# A minibinder against a bacterial DUF3168 domain-containing protein

Target sequence: MAKIKEILEQSGHPAARLVWKVKKGQEKPATYYTFQRITRQPALVADDEVKEEAETYLVRIITKCDFEALVDKTVKNLRAAGYGVTSVDQESYEEATGYWIVPITTQIIKE

Starting binder, 67 residues: YRSVEELYKNPDFKEIVRELYYGPSDNYEYLFEQFRDRGFLKSYRSFEDIAWQGFRLLDIEERKENQ

The two are predicted to dock like this:
Amino acid sequence: MAKIKEILEQSGHPAARLVWKVKKGQEKPATYYTFQRITRQPALVADDEVKEEAETYLVRIITKCDFEALVDKTVKNLRAAGYGVTSVDQESYEEATGYWIVPITTQIIKE
Amino acid sequence: YRSVEELYKNPDFKEIVRELYYGPSDNYEYLFEQFRDRGFLKSYRSFEDIAWQGFRLLDIEERKENQ
């Protein structure tokens, strides 16, 4: 169930949990997202003492293109859907694949 | 292990990551169970982070082999 998947895809680019899987003979998109839930592994004894009352996601923009406008669009779309954007981390360039990767931490308070 | 790069050298870890990566299904519950049962999970590093880094290492390896 990836409600965050739908929010990210409002930018016009595909999103996948953890990894964009490729089939033989197919290329990855020039621009896509991955997302993952940021959770502590539940320590059943201590889980109710953790101050995590929200769903927190690590979103990554993965793109061969200029990423600045897409970062702004992504943040805008997340905020419009009620997500708080905690951080936009420093971009990195993965030389072996030619992708820029921009991590964004976002969260939503459950009501 | 101290890093997912070190763990990626373990052939069992690499095989499991490749199996899901190239497989037709998104059976992340199975991947979690394999990581758990093989002792790859750590209390300070989430399953998702371990998996993501493993998939990135595989992507890097695949690009080098296909260049």
């Amino acid at each position: 169930m990836a409600k965050i998947k739908e929010i990210l895809e409002q930018s016009g680019h595909p999103a996948a949990r953890l990894v964009w899987k490729v089939k033989k003979g197919q290329e990855k998109p020039a621009t896509y997202y991955t997302f993952q839930r940021i959770t502590r592994q539940p320590a059943l004894v201590a889980d109710d003492e953790v101050k995590e009352e929200a769903e927190t996601y690590l979103v990554r923009i993965i793109t061969k293109c200029d990423f600045e406008a897409l970062v702004d669009k992504t943040v805008k779309n997340l905020r419009a859907a009620g997500y708080g954007v905690t951080s936009v981390d420093q971009e990195s360039y993965e030389e072996a694949t030619g992708y820029w990767i921009v991590p964004i931490t976002t969260q939503i308070i459950k009501e | 292990y101290r890093s997912v790069e070190e763990l990626y050298k373990n052939p069992d870890f690499k095989e499991i990551v490749r199996e899901l990566y190239y497989g037709p299904s998104d059976n992340y519950e199975y991947l979690f169970e394999q990581f758990r049962d093989r002792g790859f999970l750590k209390s300070y590093r989430s399953f998702e982070d371990i998996a993501w880094q493993g998939f990135r290492l595989l992507d890097i390896e695949e690009r080098k082999e296909n260049q």

The site on this DUF3168 domain-containing protein spans strands and loops. The target's strands supply Arg17, Tyr32, Gln36, Arg60, Glu94 and Ile101, while its loops supply Leu18 through Val22, Lys28, Ala96 and Thr97. The binder lays helix 4 across this surface, and helix 2 and the following loop meet target Lys21.

All structures and changes in binding described here come from computation, so none is an experimental result. Each mutant is compared with the current lead, initially the starting binder. Residues belong to the binder unless marked as the target's.

## Along helix 4

What happens when Arg56Gln and Asp59Glu alter the residues that form salt bridges with target Glu94 and Lys28, respectively?

Predicted affinity falls, and the mutant cannot be placed reliably on the target. Neutral glutamine cannot form a salt bridge, which may contribute, but this pair does not separate the two effects.

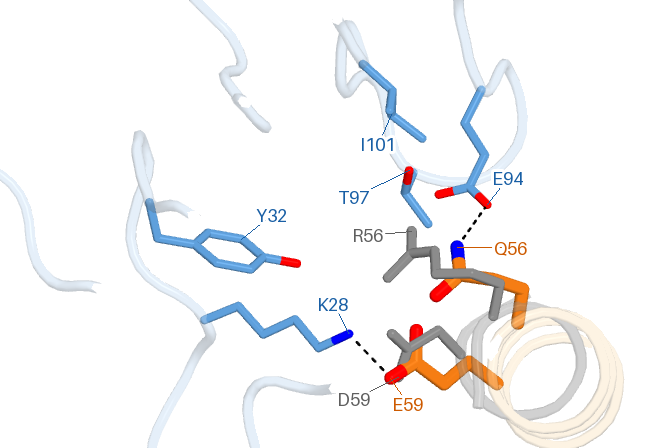
Arg56Gln and Asp59Glu near target Lys28 and Glu94, with old side chains in gray, new ones in orange and target residues in blue. Dashes in these pictures mark polar contacts in a single prediction; some don't hold up in repeat predictions, and the text doesn't count them.

Asp49 only grazes target Gln36 and Arg60, while Arg56 pairs with target Glu94. How does Asp49Thr with Arg56Tyr fare?

The pair lowers predicted affinity and leaves the binding arrangement uncertain. Losing the positive charge opposite target Glu94 is again a plausible cause, though Thr49 may share the blame.

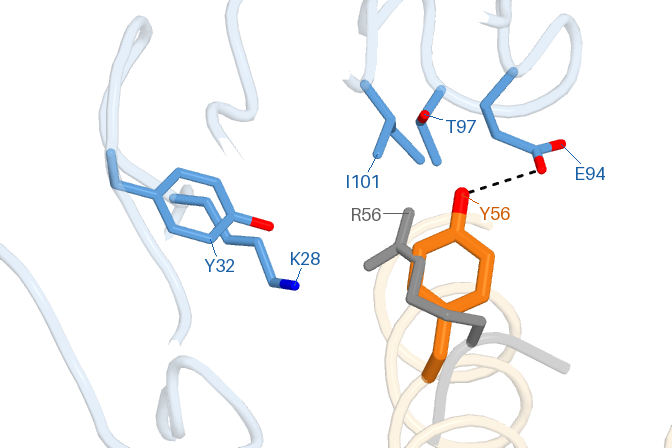
Arg56Tyr beside target Tyr32 and Glu94.

Arg63 rests against target Thr97 and lies near target Lys64. What does Arg63Ala do?

Predicted affinity rises, and this mutant becomes the current lead. Ala63 touches target Ala96 and Thr97, and the likely benefit is relief of repulsion between two positive side chains. Elsewhere, Trp52 trades target Leu18 for Ile101, Tyr21 reaches target Lys28, and Ser25 and Asp26 release target Lys21.

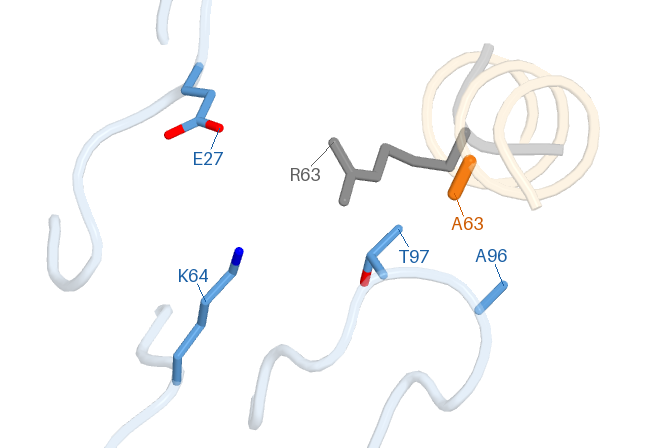
Arg63Ala with target Lys64, Ala96 and Thr97.

Asp59 forms a salt bridge with target Lys28. What follows from Asp59Glu alone?

Predicted affinity rises sharply, so Glu59 joins Ala63 in the current lead. It keeps the salt bridge and also packs against target Lys28, probably because its extra methylene gives it better reach. Ser25 and Asp26 regain target Lys21, and Trp52 regains target Leu18. This points to Arg56Gln as the liability in the first mutant, although the background differs.

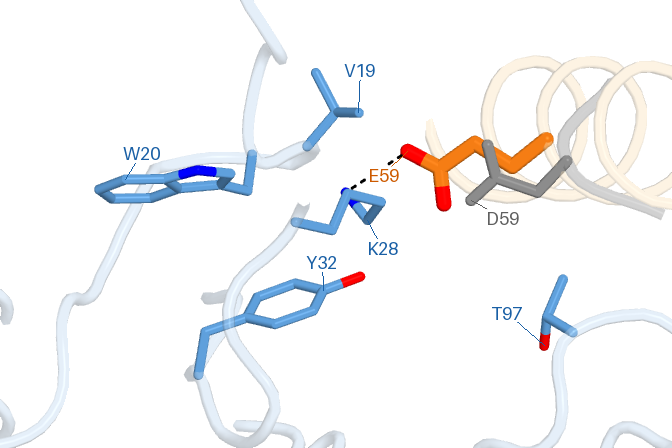
Asp59Glu among target Trp20, Lys28 and Tyr32.

Ile60 lies against target Glu94 and Ala96. How does Ile60Lys compare?

There is a large fall in predicted affinity. Lys60 touches the same two residues without gaining a salt bridge, and binder Lys64 loses contact with target Ala96. The spot seems to suit a compact nonpolar side chain, despite the nearby acid.

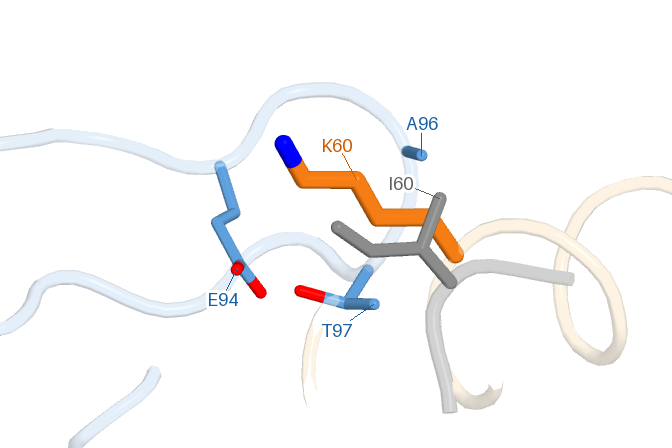
Ile60Lys facing target Glu94, Ala96 and Thr97.

Trp52 contacts target Leu18, Arg60 and Ile101, and binder Lys64 touches target Ala96. What comes of Trp52Lys with Lys64Glu?

Predicted affinity drops steeply, and no dependable model of the complex emerges. Lysine is probably a poor substitute for a broad ring that covers several residues, but the charge reversal at position 64 could also matter.

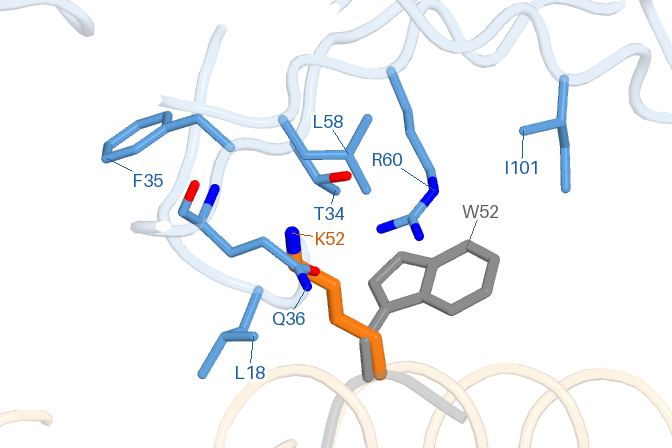
Trp52Lys laid onto the earlier design's pose, near target Leu18, Arg60 and Ile101.

What if Ile60Tyr puts a ring where isoleucine meets target Glu94 and Ala96?

The mutant falls far below the current lead in predicted affinity. Its placement is too uncertain to read contacts from, though tyrosine may simply be too bulky for the space.

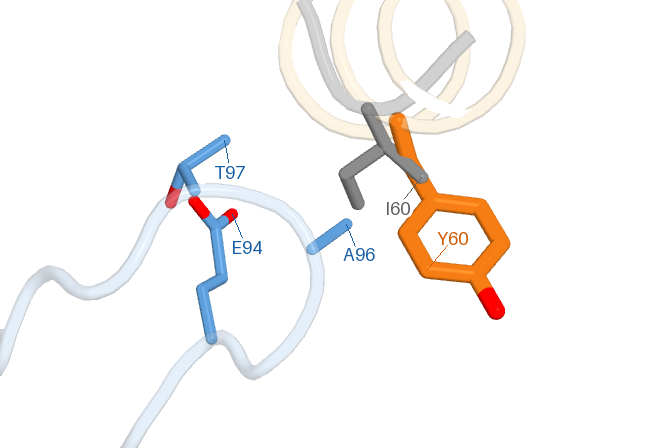
Ile60Tyr near target Glu94, Ala96 and Thr97.

Phe55 covers target Leu18 and Val19. What is the effect of Phe55Leu?

Predicted affinity falls. Leu55 reaches only target Val19, suggesting that the larger ring is better at spanning this nonpolar pair. Tyr21 and Tyr22 gain contact with target Val22, but Ser25 and Asp26 lose target Lys21, and Arg56 loses a hydrogen bond to target Tyr32.

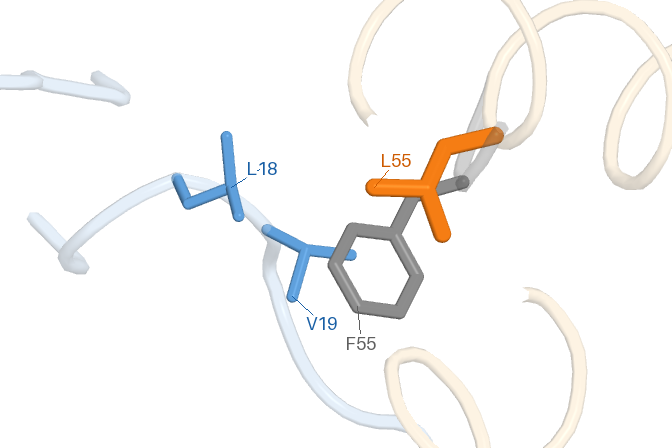
Phe55Leu against target Leu18 and Val19.

Asp49 sits at the fringe of target Gln36 and Arg60. Does Asp49Ser change anything?

Yes, predicted affinity goes down. Ser49 just brushes target Gln36, and such faint contacts do not explain the result. Longer-range attraction between aspartate and target Arg60 is one possibility.

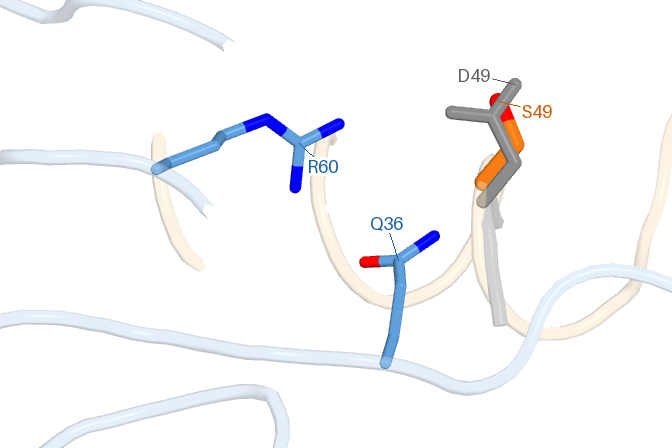
Asp49Ser with target Gln36 and Arg60.

## Helix 2, the adjoining loop and helix 4

Asp26, in the binder's loop, forms a salt bridge with target Lys21. How does Asp26Lys turn out?

Predicted affinity falls sharply. Lys26 finds no lasting partner on the target. The reversal removes a charge pair and probably makes the loop less welcoming to the target's lysine.

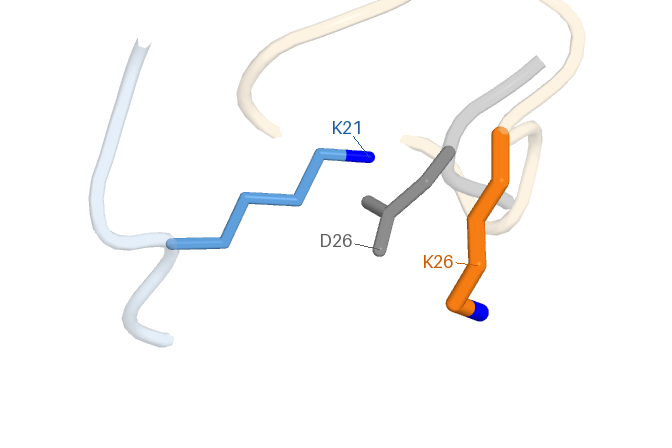
Asp26Lys beside target Lys21.

In the current lead, Arg56 hydrogen-bonds to target Tyr32 and pairs with target Glu94. What does Arg56Val do?

It brings a steep fall in predicted affinity, with no trustworthy placement of the binder. Short, nonpolar valine can make neither interaction and is also less suited to a helix. This single mutation supports the earlier suspicion that Arg56 matters.

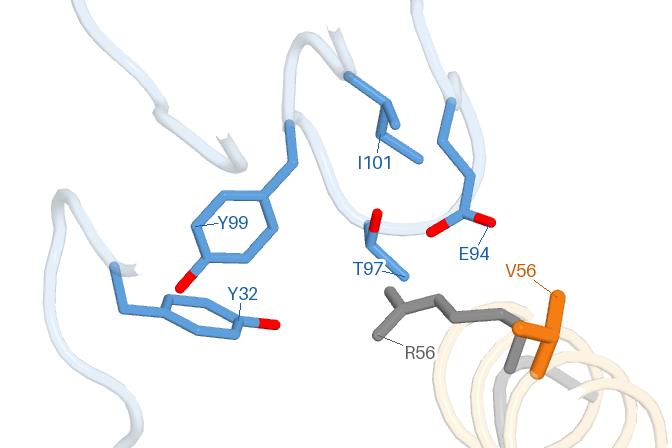
Arg56Val among target Tyr32, Glu94 and Ile101.

How does the binder respond to Ile60Arg, at the position that touches target Glu94 and Ala96?

Predicted affinity drops a long way. The new arginine keeps both contacts but forms no salt bridge. Gly23 and Asp26 lose target Lys21, while Arg56 loses target Tyr32 and sits near the like charge of target Lys28. Lysine, tyrosine and arginine are all longer and more polar than isoleucine, so either property could explain their shared outcome.

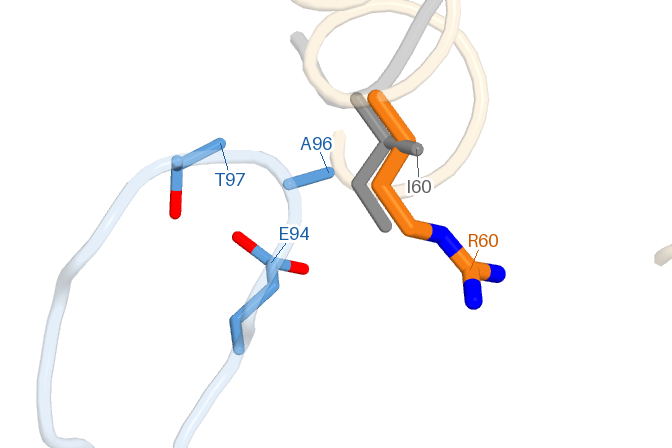
Ile60Arg next to target Glu94, Ala96 and Thr97.

Tyr21 leans on target Val19, and Asp49 skims target Gln36 and Arg60. What results from Tyr21Gln with Asp49Ser?

The fall in predicted affinity is large. Gln21 leaves target Val19 to pack and form a backbone hydrogen bond with target Val22, which Tyr22 also touches. Ser49 grazes target Gln36, and Asp26 loses its salt bridge. Since Asp49Ser alone costs less, losing the ring at position 21 probably adds to the damage.

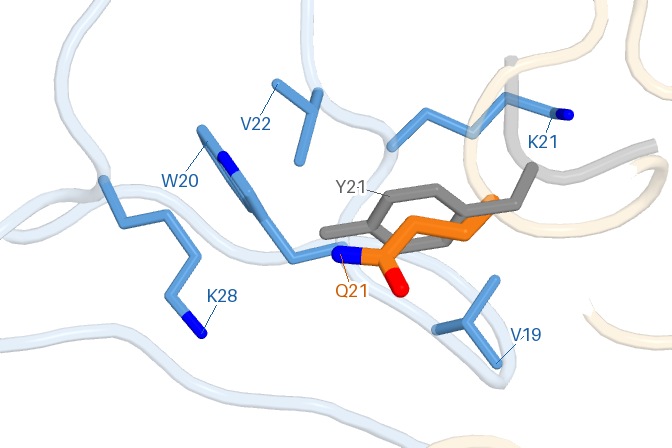
Tyr21Gln alongside target Val19, Lys21 and Val22.

## Around target Arg17, Lys21 and Lys28

Glu48 makes a salt bridge with target Arg17 and touches target Gln36. What happens with Glu48Tyr?

Predicted affinity falls steeply. Tyr48 gives up both contacts and settles against target Leu18. That nonpolar contact apparently cannot repay the loss of the charge pair.

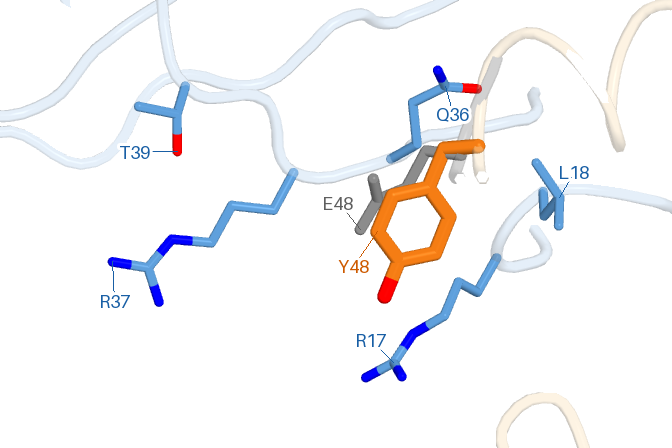
Glu48Tyr near target Arg17, Leu18 and Gln36.

With Tyr21 on target Val19 and Glu48 on target Arg17 and Gln36, how does Tyr21Met plus Glu48Phe perform?

This mutant has far lower predicted affinity. Met21 shifts to target Val22, much as glutamine does, and Phe48 touches only target Leu18. Trp52 loses that leucine, and Tyr28 and Arg56 each lose a hydrogen bond. The missing salt bridge and the missing ring at position 21 may both contribute.

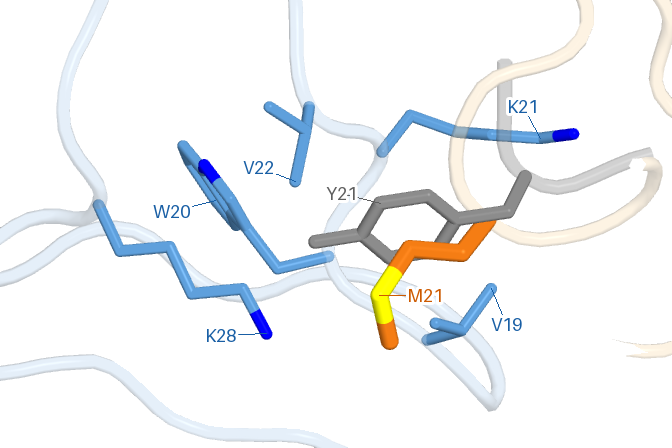
Tyr21Met beside target Val19, Lys21 and Val22.

Leu20 and Ser25 both hydrogen-bond to target Lys21 through their backbones. What do Leu20Phe and Ser25Asp do together?

Predicted affinity rises, and both mutations enter the current lead. The backbone bonds remain, and Phe20 now also packs against target Lys21. The ring may cover the lysine's hydrocarbon stem while Asp25 adds negative charge nearby, but neither mutation is tested alone.

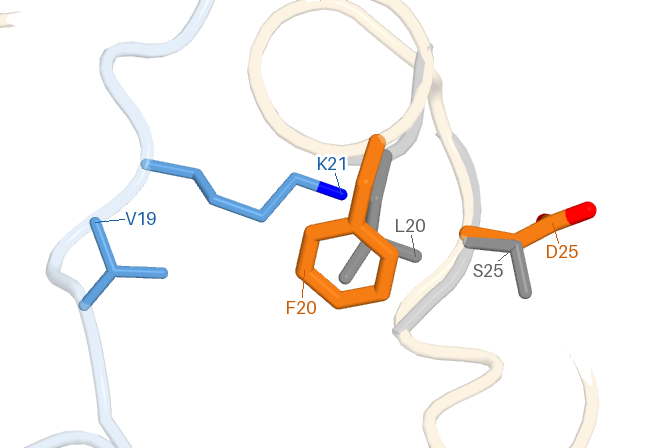
Leu20Phe and Ser25Asp with target Val19 and Lys21.

Glu48 now pairs with target Arg17 and touches target Leu18 and Gln36, while Glu59 pairs with target Lys28. What follows from Glu48Tyr with Glu59Arg?

Predicted affinity drops sharply. Tyr48 keeps the packing but offers target Arg17 a hydrogen bond in place of a salt bridge. Arg59 pairs with target Glu94 yet lies close to the positive target Lys28, and Asp49, Trp52 and Arg56 each lose a contact. One new salt bridge seems insufficient to replace the original two.

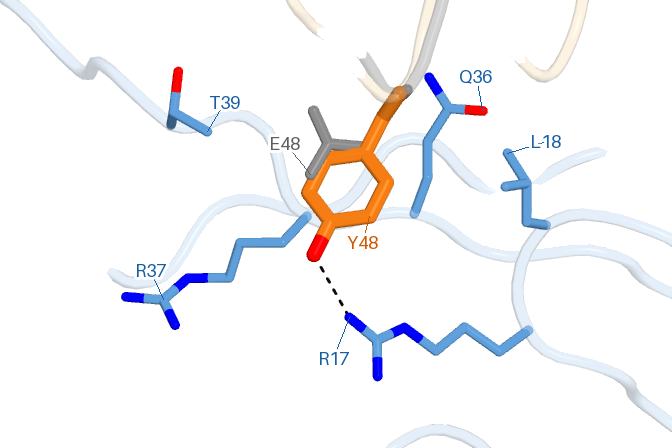
Glu48Tyr among target Arg17, Leu18 and Gln36.

Glu48 bridges to target Arg17, and Arg56 engages target Tyr32 and Glu94. How does Glu48Phe with Arg56Lys compare?

Predicted affinity falls by a wide margin. Phe48 touches target Leu18 and Gln36 but cannot form the salt bridge. Lys56 still pairs with target Glu94, yet loses target Tyr32 and approaches target Lys28. The lost charge at position 48 is a likely cause, so the cost of lysine itself remains unclear.

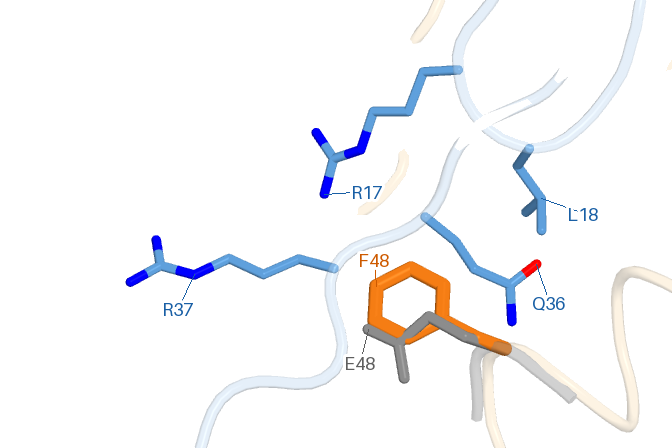
Glu48Phe next to target Arg17, Leu18 and Gln36.

## The whole interface

The best design carries Leu20Phe, Ser25Asp, Asp59Glu and Arg63Ala. Its predicted affinity is far above that of the starting binder, and its interface is modelled with confidence.

Final sequence: YRSVEELYKNPDFKEIVREFYYGPDDNYEYLFEQFRDRGFLKSYRSFEDIAWQGFRLLEIEEAKENQ

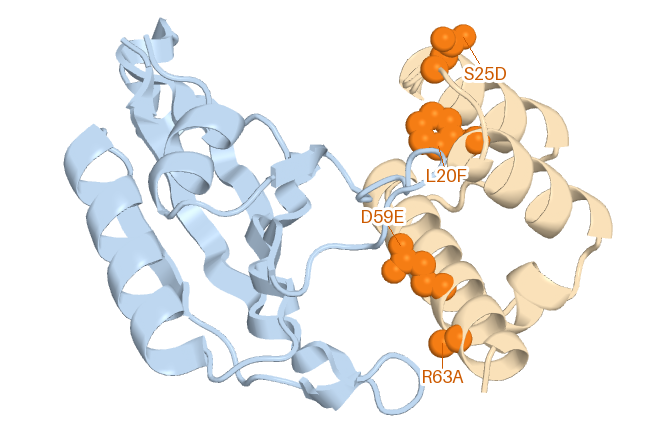
The final complex, with the target in pale blue, the binder in pale orange and side chains that differ from the start as orange spheres.

The predictions favor a binder that matches the target's charges: Asp26 for target Lys21, Glu48 for target Arg17, Glu59 for target Lys28, and Arg56 for target Glu94, with a hydrogen bond to target Tyr32. Aspartate is also preferred to serine at position 49. Around target Lys21, they favor Phe20 and Asp25 as a pair, with backbone hydrogen bonds from positions 20, 23 and 25.

For packing, they favor aromatic rings at positions 21 and 55 against target Val19, compact nonpolar isoleucine at 60, and small, neutral alanine at 63. Trp52 spans target Leu18, Thr34, Arg60, Ile62 and Ile101 and appears worth keeping, although it is changed only in a double mutant.

The changes to avoid, by these predictions, are positive charge at positions 26, 60 and 63 and probably 59, aromatic rings at 48 or 60, and giving up an established salt bridge for nonpolar contact.